Reading a binder interface on a 5-oxoprolinase, one variant at a time

The target is a 5-oxoprolinase from Sphingobacterium, possibly just one domain of it. Enzymes of this name open the ring of 5-oxoproline to give glutamate, using ATP. Every structure and every binding effect described here is computed; none has been measured at the bench.

Target sequence: MSTTIQLSRHLLEQFTSYSISELIMLNNDIVETRGWGTDRSTFRNAILRTLVNKGIDISPIITKEDGFSSIQIVKVKIENNVLLPAR

The site combines helical residues, among them T3, H10, Q14, E22, M25, D29 and D39, with loop residues such as Y18, T33 and W36. It therefore offers acids, polar groups and exposed aromatic and aliphatic surface. The binder is a 92-residue minibinder that meets this site mainly through its second and third helices. Each variant below is built on the best design so far, which we call the baseline.

Starting binder: MKKKIEFFKKYFEEFIKLEPIIPSEESRKLYRIIKAYFSLLGFLMKQGDIENIYELVEYLFSLLDKLDKESDDEDVKAIVFLGKKILKVVIQ

Folding the sequences together gives this model.
């Protein structure tokens, strides 16, 4: 099963041309949606990977507890190349 | 579904080519959100994920309506028209 990989690869190629502002808007839009199954997380991971590739620090939205790392499903803003939770 | 996928690919390529004519940064940002979701839609169509296709089509119509409402520009209205035409064929 490689359908998730195909979507991820396509989105990473597409998002290369998006600005950081556009990627933030897209993240904040997708976070409010509840549908599309596992493809939602694939979509959001592509956004975040693109932001990292553009030099953005996403560590503030990563939660680490007792050996677990997870990405908070939250709206974000950017300050000084750091991605921060926003409301 | 095969004909719908071929139709989608052809006209989504035309939809993408219209990006440079968008006159304002705010309209372009919303267009790029719409474009990203069209890419997801194409993938769902290849998967045959009918329930998620209909859900995403409904959401895309609402985004296209938002884009249409936020702009008086003729080029933006043409983009909205093309986007809606694609979606109508997808749900036939």
């Amino acid at each position: 099963m490689s359908t998730t990989i195909q979507l991820s690869r396509h989105l990473l190629e597409q998002f290369t041309s998006y600005s950081i502002s556009e990627l933030i808007m897209l993240n904040n839009d997708i976070v409010e949606t509840r549908g599309w199954g596992t493809d939602r997380s694939t979509f959001r991971n592509a956004i975040l990977r693109t932001l990292v590739n553009k030099g953005i620090d996403i560590s503030p939205i990563i939660t680490k507890e007792d050996g677990f790392s997870s990405i908070q499903i939250v709206k974000v803003k950017i300050e000084n190349n750091v991605l921060l939770p926003a409301r | 579904m095969k004909k719908k996928i071929e139709f989608f690919k052809k006209y989504f390529e035309e939809f993408i080519k219209l990006e440079p004519i968008i006159p304002s940064e705010e309209s372009r940002k919303l267009y790029r959100i719409i474009k990203a979701y069209f890419s997801l839609l194409g993938f769902l169509m290849k998967q045959g994920d009918i329930e998620n296709i209909y859900e995403l089509v409904e959401y895309l119509f609402s985004l296209l309506d938002k884009l249409d409402k936020e702009s008086d520009d003729e080029d933006v209205k043409a983009i909205v028209f093309l986007g809606k035409k694609i979606l109508k064929v997808v749900i036939q």

We begin on binder helix 2 with K35R and Y37→L. Judged against the baseline, this pair is predicted to confer greatly diminished binding to the target, so the baseline stays. In the baseline, binder K35 packs on target Y18, while binder Y37 hydrogen-bonds to target D29 and packs on D29, I30 and F43. The model settles on no reliable placement for the variant, so its new contacts can't be read. One plausible factor is that leucine has no hydroxyl to offer D29.

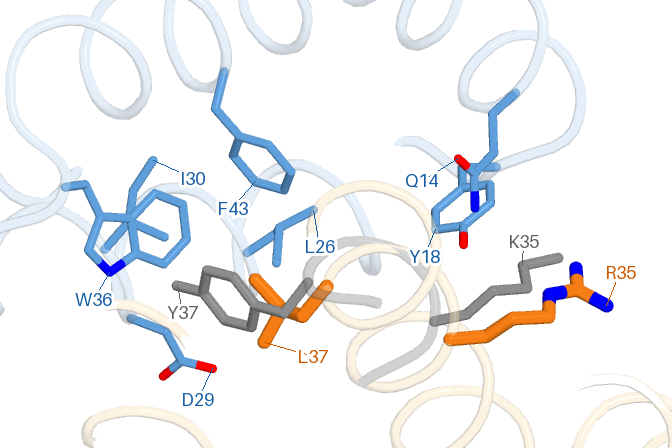
Close-up of Y37→L and K35→R near target Y18, D29, I30 and F43, with old side chains gray, new ones orange and target residues blue. Only one of the repeated predictions is pictured each time, with dashes for its possible hydrogen bonds; a bond that most other predictions lack is treated as absent in the text.

Next come R32→H and F43→E, also on helix 2. For binding to the target, the pair is predicted to be harmful, and it is not carried forward. Binder R32 forms a salt bridge with target E22, and its side chain hydrogen-bonds to the backbone of S17. H32 keeps a hydrogen bond to E22 but loses the salt bridge and the S17 bond. E43 touches T3 and L7, giving up Q6, and binder K29 loses its hydrogen bond to S21. Histidine's weaker positive charge probably suits E22 less well, though F43→E may share the blame.

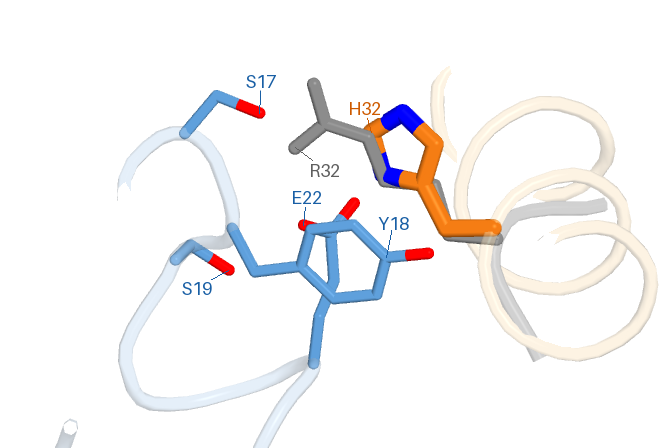
Close-up of R32→H beside target S17, Y18, S19 and E22.

On helix 3, the edits are N52→H and L56→W. With both in place, the association of this binder with the target seems, in prediction, to hold; the baseline is kept. Binder N52 starts with a hydrogen bond to the backbone of target W36 and packs on that residue, whereas H52 only grazes it. W56 packs on W36, as L56 did. Binder Y59 also loses its packing on D29. Perhaps the large aromatic surface of W56 offsets what N52 gives up, but the pair can't show this.

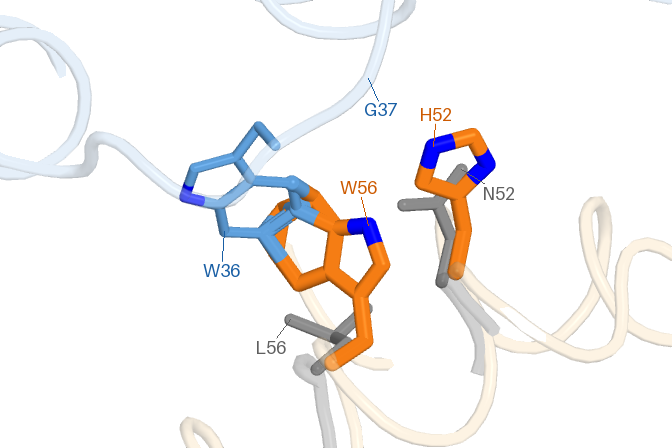
Close-up of L56→W and N52→H around target W36 and G37.

Now take A36→M on helix 2 with E55→K on helix 3. For binding to the target, this combination is predicted to be strongly detrimental, and the baseline is unchanged. Binder A36 packs on target F15, L26 and F43; binder E55 lies at the edge of the site, in slight contact with G35 and W36. No dependable arrangement emerges for the variant. Methionine is much larger than alanine and may simply not fit among those three residues, but the charge reversal at 55 is a second possible cause.

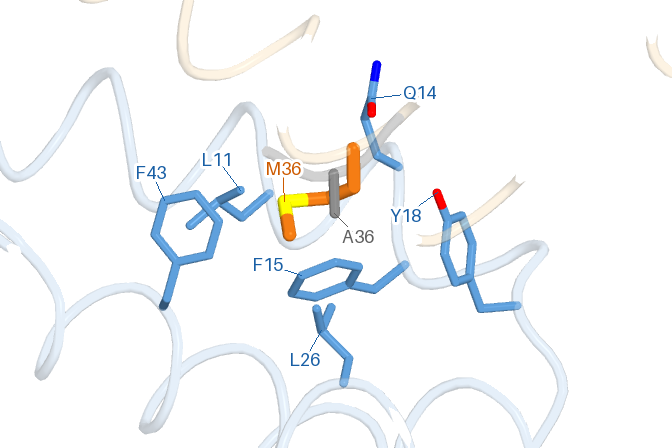
Close-up of A36→M near target F15, L26 and F43.

The next variant carries K29→L and K35→Y. The way I see it, the pair is a large predicted loss for binding, and we leave the baseline alone. Binder K29 hydrogen-bonds to target S21 and packs on M25; L29 packs on E22 and M25 without that bond. Y35 has only light contact with Q14 and Y18. Elsewhere R32 gains a hydrogen bond to S17 and N52 one to D39, while A36 loses F15, Y37 loses I30 and L40 loses D39. Nonpolar leucine is a doubtful neighbor for charged E22, which may be part of the story.

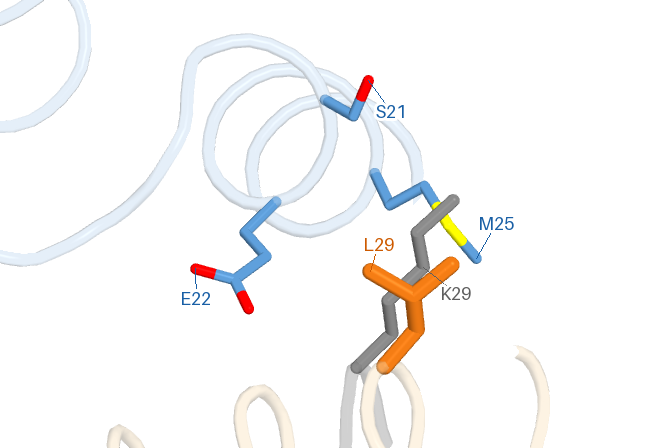
Close-up of K29→L near target S21, E22 and M25.

Consider R28→F and R32→Y. Judged against the baseline, this pair is predicted to confer far weaker binding, and it goes no further. Both binder arginines form salt bridges with target E22, and R32 also bonds to S17 and Y18. The variant yields no trustworthy contacts to compare. The likely problem is charge: two positive side chains facing an acid are replaced by neutral aromatics.

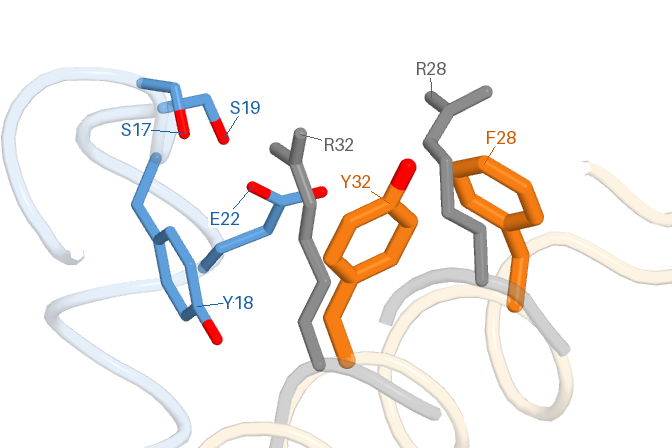
Close-up of R32→Y and R28→F near target S17, Y18 and E22.

Here the edits are S39→T and Q47→A. For binding to the target, the pair is predicted to be beneficial, and both edits enter the baseline. Binder S39 hydrogen-bonds to target H10 and Q14. T39 keeps the bond to Q14, loses the one to H10, and packs on H10 and L11. A47 gives up a hydrogen bond to T3 and most of its contact there. Threonine's added methyl, next to a retained hydroxyl, may explain the gain, although Q47→A is not tested alone.

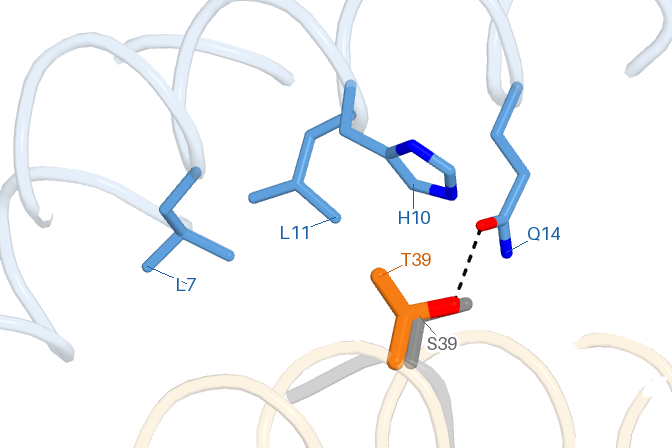
Close-up of S39→T near target H10, L11 and Q14.

From this new baseline we try K35→F and T39→V. With them, the association of this binder with the target seems to deteriorate badly in prediction, so T39 and K35 remain. F35 still packs on target Q14 but leaves Y18. V39 packs on H10, losing L11 and the hydrogen bond to Q14. Valine has a similar size to threonine but no hydroxyl, which fits the idea that Q14 wants a polar partner.

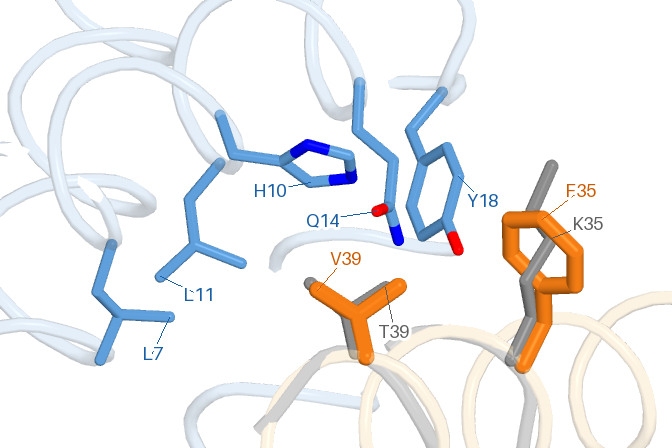
Close-up of T39→V and K35→F near target H10, L11, Q14 and Y18.

Back on helix 3, the edits are E55→M and Y59→F. For binding to the target, they are predicted to be strongly detrimental together, and neither is kept. M55, like E55, makes only marginal contact, now with R34 and W36. F59 still packs on target T33 and W36 but loses both its packing on D29 and its hydrogen bond to it. Losing the hydroxyl that serves D29 is a reasonable suspect.

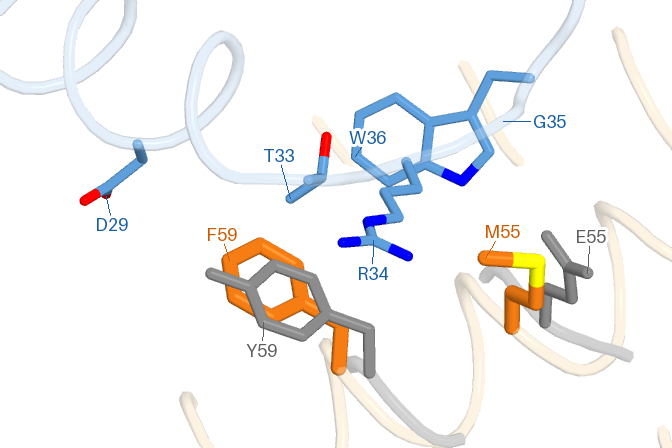
Close-up of Y59→F and E55→M near target D29, T33, R34 and W36.

The following variant has K29→T and F43→Y. The way I see it, the pair is a predicted gain for binding, and both edits join the baseline. T29 gives up the hydrogen bond to target S21 yet still packs on E22 and M25. Y43 keeps the packing of F43 on T3, Q6, L7 and H10 and adds a hydrogen bond to H10. Tyrosine retains the aromatic ring and supplies a hydroxyl, a plausible source of the gain, though the two edits are never separated.

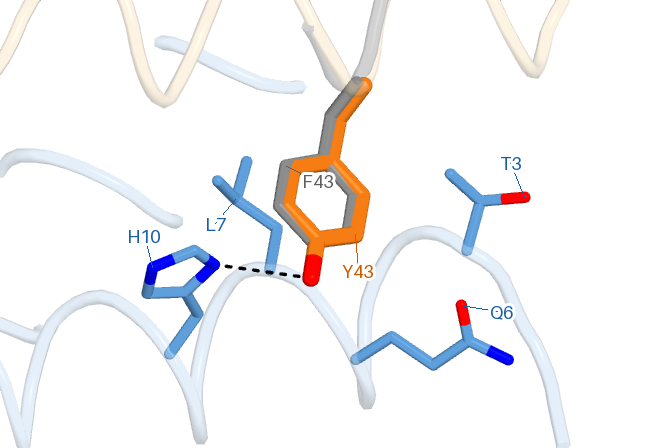
Close-up of F43→Y among target T3, Q6, L7 and H10.

We return to helix 3 with N52→V and Y59→F. Judged against the baseline, the pair is predicted to confer much poorer binding, and the baseline holds its place. V52 still packs on target W36. F59 packs on D29 and W36 but loses T33 and the hydrogen bond to D29, and binder Y37 loses its own bond to D29. New contacts appear from T29 to E22 and from L44 to D39. The acid D29 is left without either tyrosine bond, which may matter most.

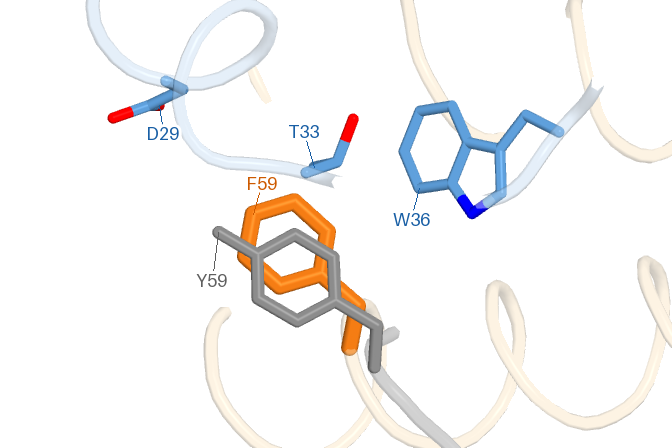
Close-up of Y59→F near target D29, T33 and W36.

This time Y59→F is paired with K35→H. For binding to the target, the two are predicted to be harmful, and they are set aside. F59 again loses its contacts with target D29, and H35 has only faint contact with Q14 and Y18. Binder R32 also loses its bond to the S17 backbone and its packing on E22, while T29 gains a hydrogen bond to E22. The missing hydroxyl at 59 is again a fair inference, but K35→H could contribute.

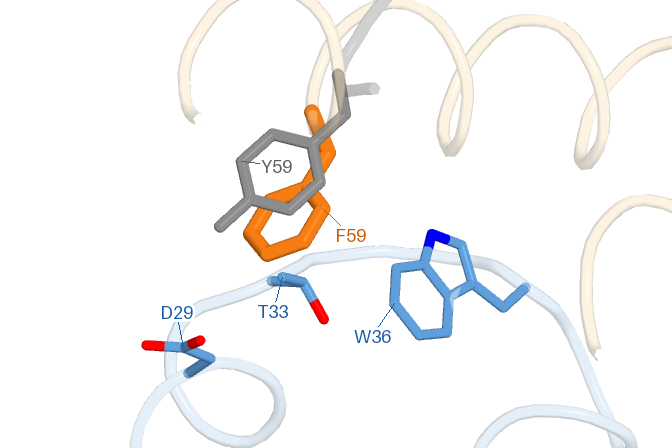
Close-up of Y59→F with target D29, T33 and W36.

K35→H comes next with L40→V. With this pair, the association of this binder with the target seems to weaken in prediction, so the baseline is retained. H35 packs on target Q14 but not Y18. V40 keeps W36 and F43 and loses D39. Binder R32 no longer packs on E22, nor Y59 on W36, though T29 gains a hydrogen bond to E22. Valine is smaller than leucine and probably covers less of this surface.

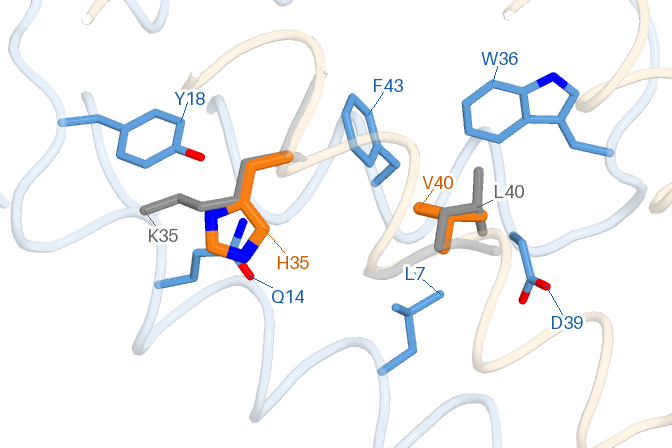
Close-up of L40→V and K35→H near target Q14, Y18, W36, D39 and F43.

Consider R32→N with A36→V. For binding to the target, the combination is predicted to be severely detrimental, and it is dropped. N32 keeps a hydrogen bond to target E22 but loses the salt bridge and the bond to the S17 backbone. V36 keeps all of alanine's contacts and adds Y18, while T39 loses L11. Neutral asparagine can't match arginine's charge against E22; whether V36 also does harm is not resolved.

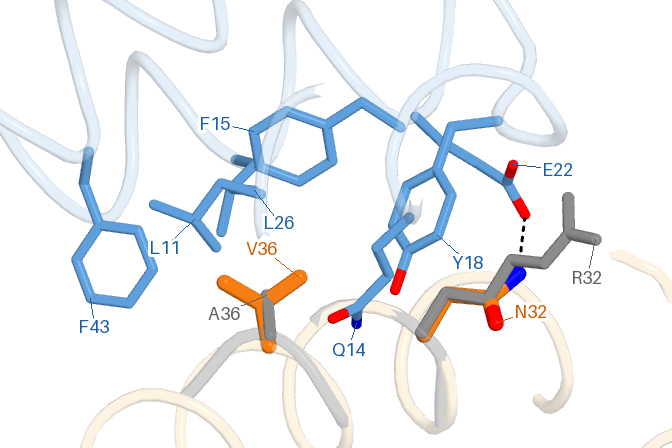
Close-up of A36→V and R32→N near target F15, Y18, E22, L26 and F43.

The next two edits are L40→Y and Y59→W. The way I see it, the pair is a predicted non-event for binding, and the baseline does not change. Y40 keeps the contacts of L40, adds target L7 and gains a hydrogen bond to D39. W59 keeps its hydrogen bond to D29 and touches E32, but no longer packs on W36, which binder N52 also leaves. Gains and losses may roughly cancel.

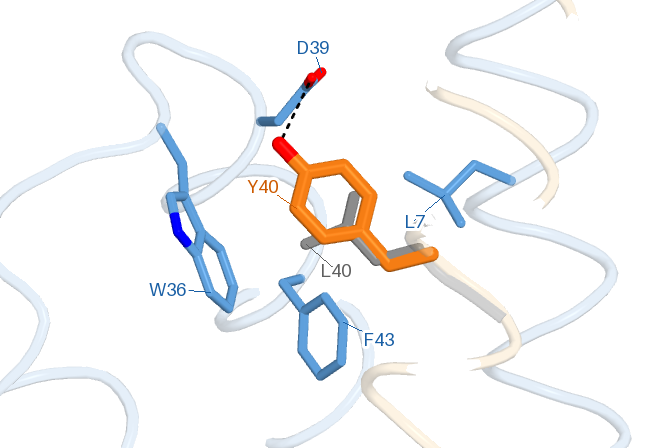
Close-up of L40→Y near target L7, W36, D39 and F43.

Larger rings are tried again with L40→W and L56→F. Judged against the baseline, the pair is predicted to confer no real change in binding, and it is not adopted. W40 retains target W36, D39 and F43 and adds L7, I30 and R40. F56 packs on W36 as leucine did. Binder Y43 loses T3. The contacts alone don't explain why the wider reach of W40 brings no predicted gain.

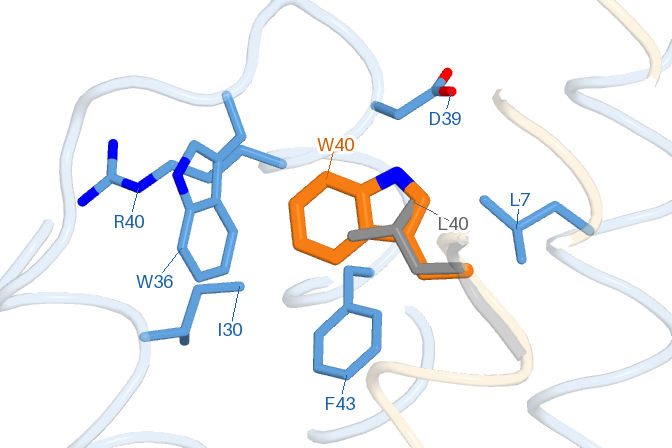
Close-up of L40→W near target L7, I30, W36, D39, R40 and F43.

On helix 2 we now combine K35→Y with Y43→H. For binding to the target, the pair is predicted to be very harmful, and the baseline is kept. Y35 packs on target Q14 but misses Y18. H43 retains T3 and L7, loses Q6 and H10, and swaps its hydrogen bond to H10 for one to D39. Histidine's smaller ring may cover this patch less well than tyrosine's, though Y35 clouds the reading.

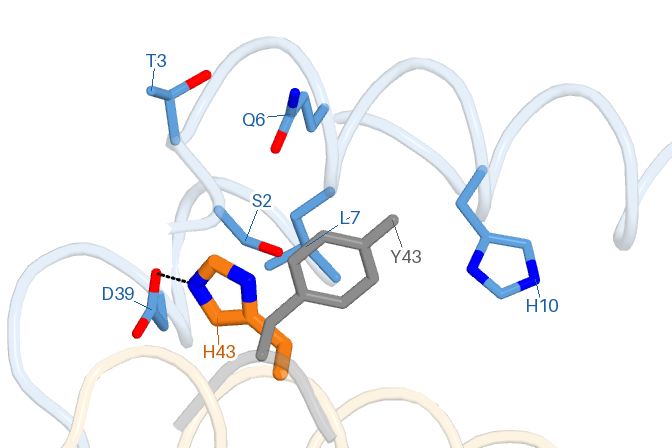
Close-up of Y43→H near target T3, L7, H10 and D39.

Finally, take Y37→W and Y43→I. With both, the association of this binder with the target seems to deteriorate sharply in prediction, and neither edit is kept. W37 packs on target D29, I30 and T33 but loses L26, F43 and the hydrogen bond to D29. I43 packs on L7, L11 and D39, losing T3, Q6 and H10 along with the H10 bond. Isoleucine has neither an aromatic ring nor a hydroxyl, so it can't replace what tyrosine does there.

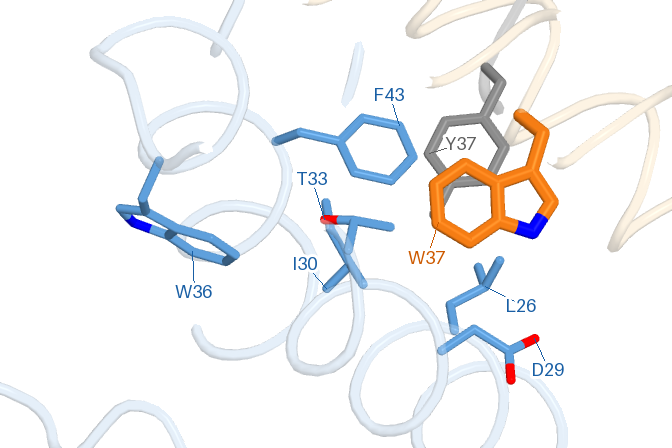
Close-up of Y37→W near target L26, D29, I30, T33 and F43.

The best design overall is therefore the baseline that carries S39→T, Q47→A, K29→T and F43→Y. Its predicted binding is far better than that of the starting design, and its modelled interface is confident.

Final binder: MKKKIEFFKKYFEEFIKLEPIIPSEESRTLYRIIKAYFTLLGYLMKAGDIENIYELVEYLFSLLDKLDKESDDEDVKAIVFLGKKILKVVIQ

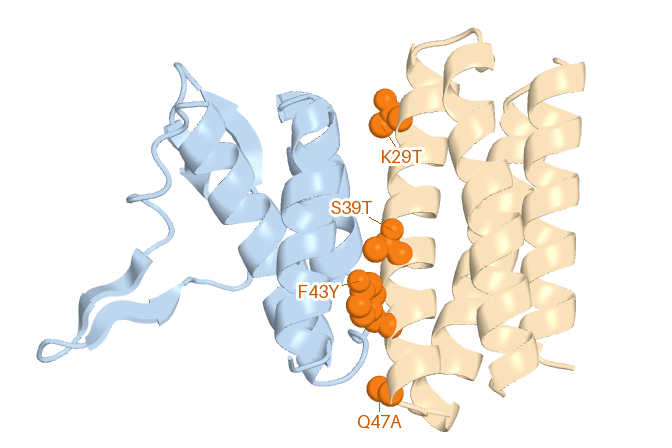
The whole final complex, target pale blue and binder pale orange, with the side chains that differ from the start shown as orange spheres.

What does this target want from a binder? Near target E22, the predictions favor positive charge: R28 and R32 both form salt bridges there, and every variant that replaces R32 is predicted to lose binding, always alongside another edit. Near D29, they favor tyrosine at 37 and 59. All three variants with Y59→F fare worse, while tryptophan at 59, which keeps the D29 bond, sits in a pair that holds level.

Near H10 and Q14, the favored side chains have both a hydroxyl and some nonpolar surface: threonine at 39 and tyrosine at 43. Glutamate, histidine and isoleucine at 43 all appear in losing pairs. At 36, small alanine is the safe choice against F15, L26 and F43, since methionine and valine both come with large predicted losses. At 35, lysine is best left alone: arginine, tyrosine, phenylalanine and histidine all accompany losses, though none is tested by itself.

Around W36 there is more freedom. Leucine, tyrosine and tryptophan at 40 look comparable, as do leucine, tryptophan and phenylalanine at 56, while the smaller valine at 40 appears in a losing pair. Position 29 tolerates threonine without its S21 bond, and 47 tolerates alanine. The things to avoid, as far as these predictions go, are losing the charge that faces E22, stripping the hydroxyls that serve D29, Q14 and H10, and adding bulk at 36. Because the edits came in pairs, each of these lessons is a well-supported suspicion, not an isolated effect.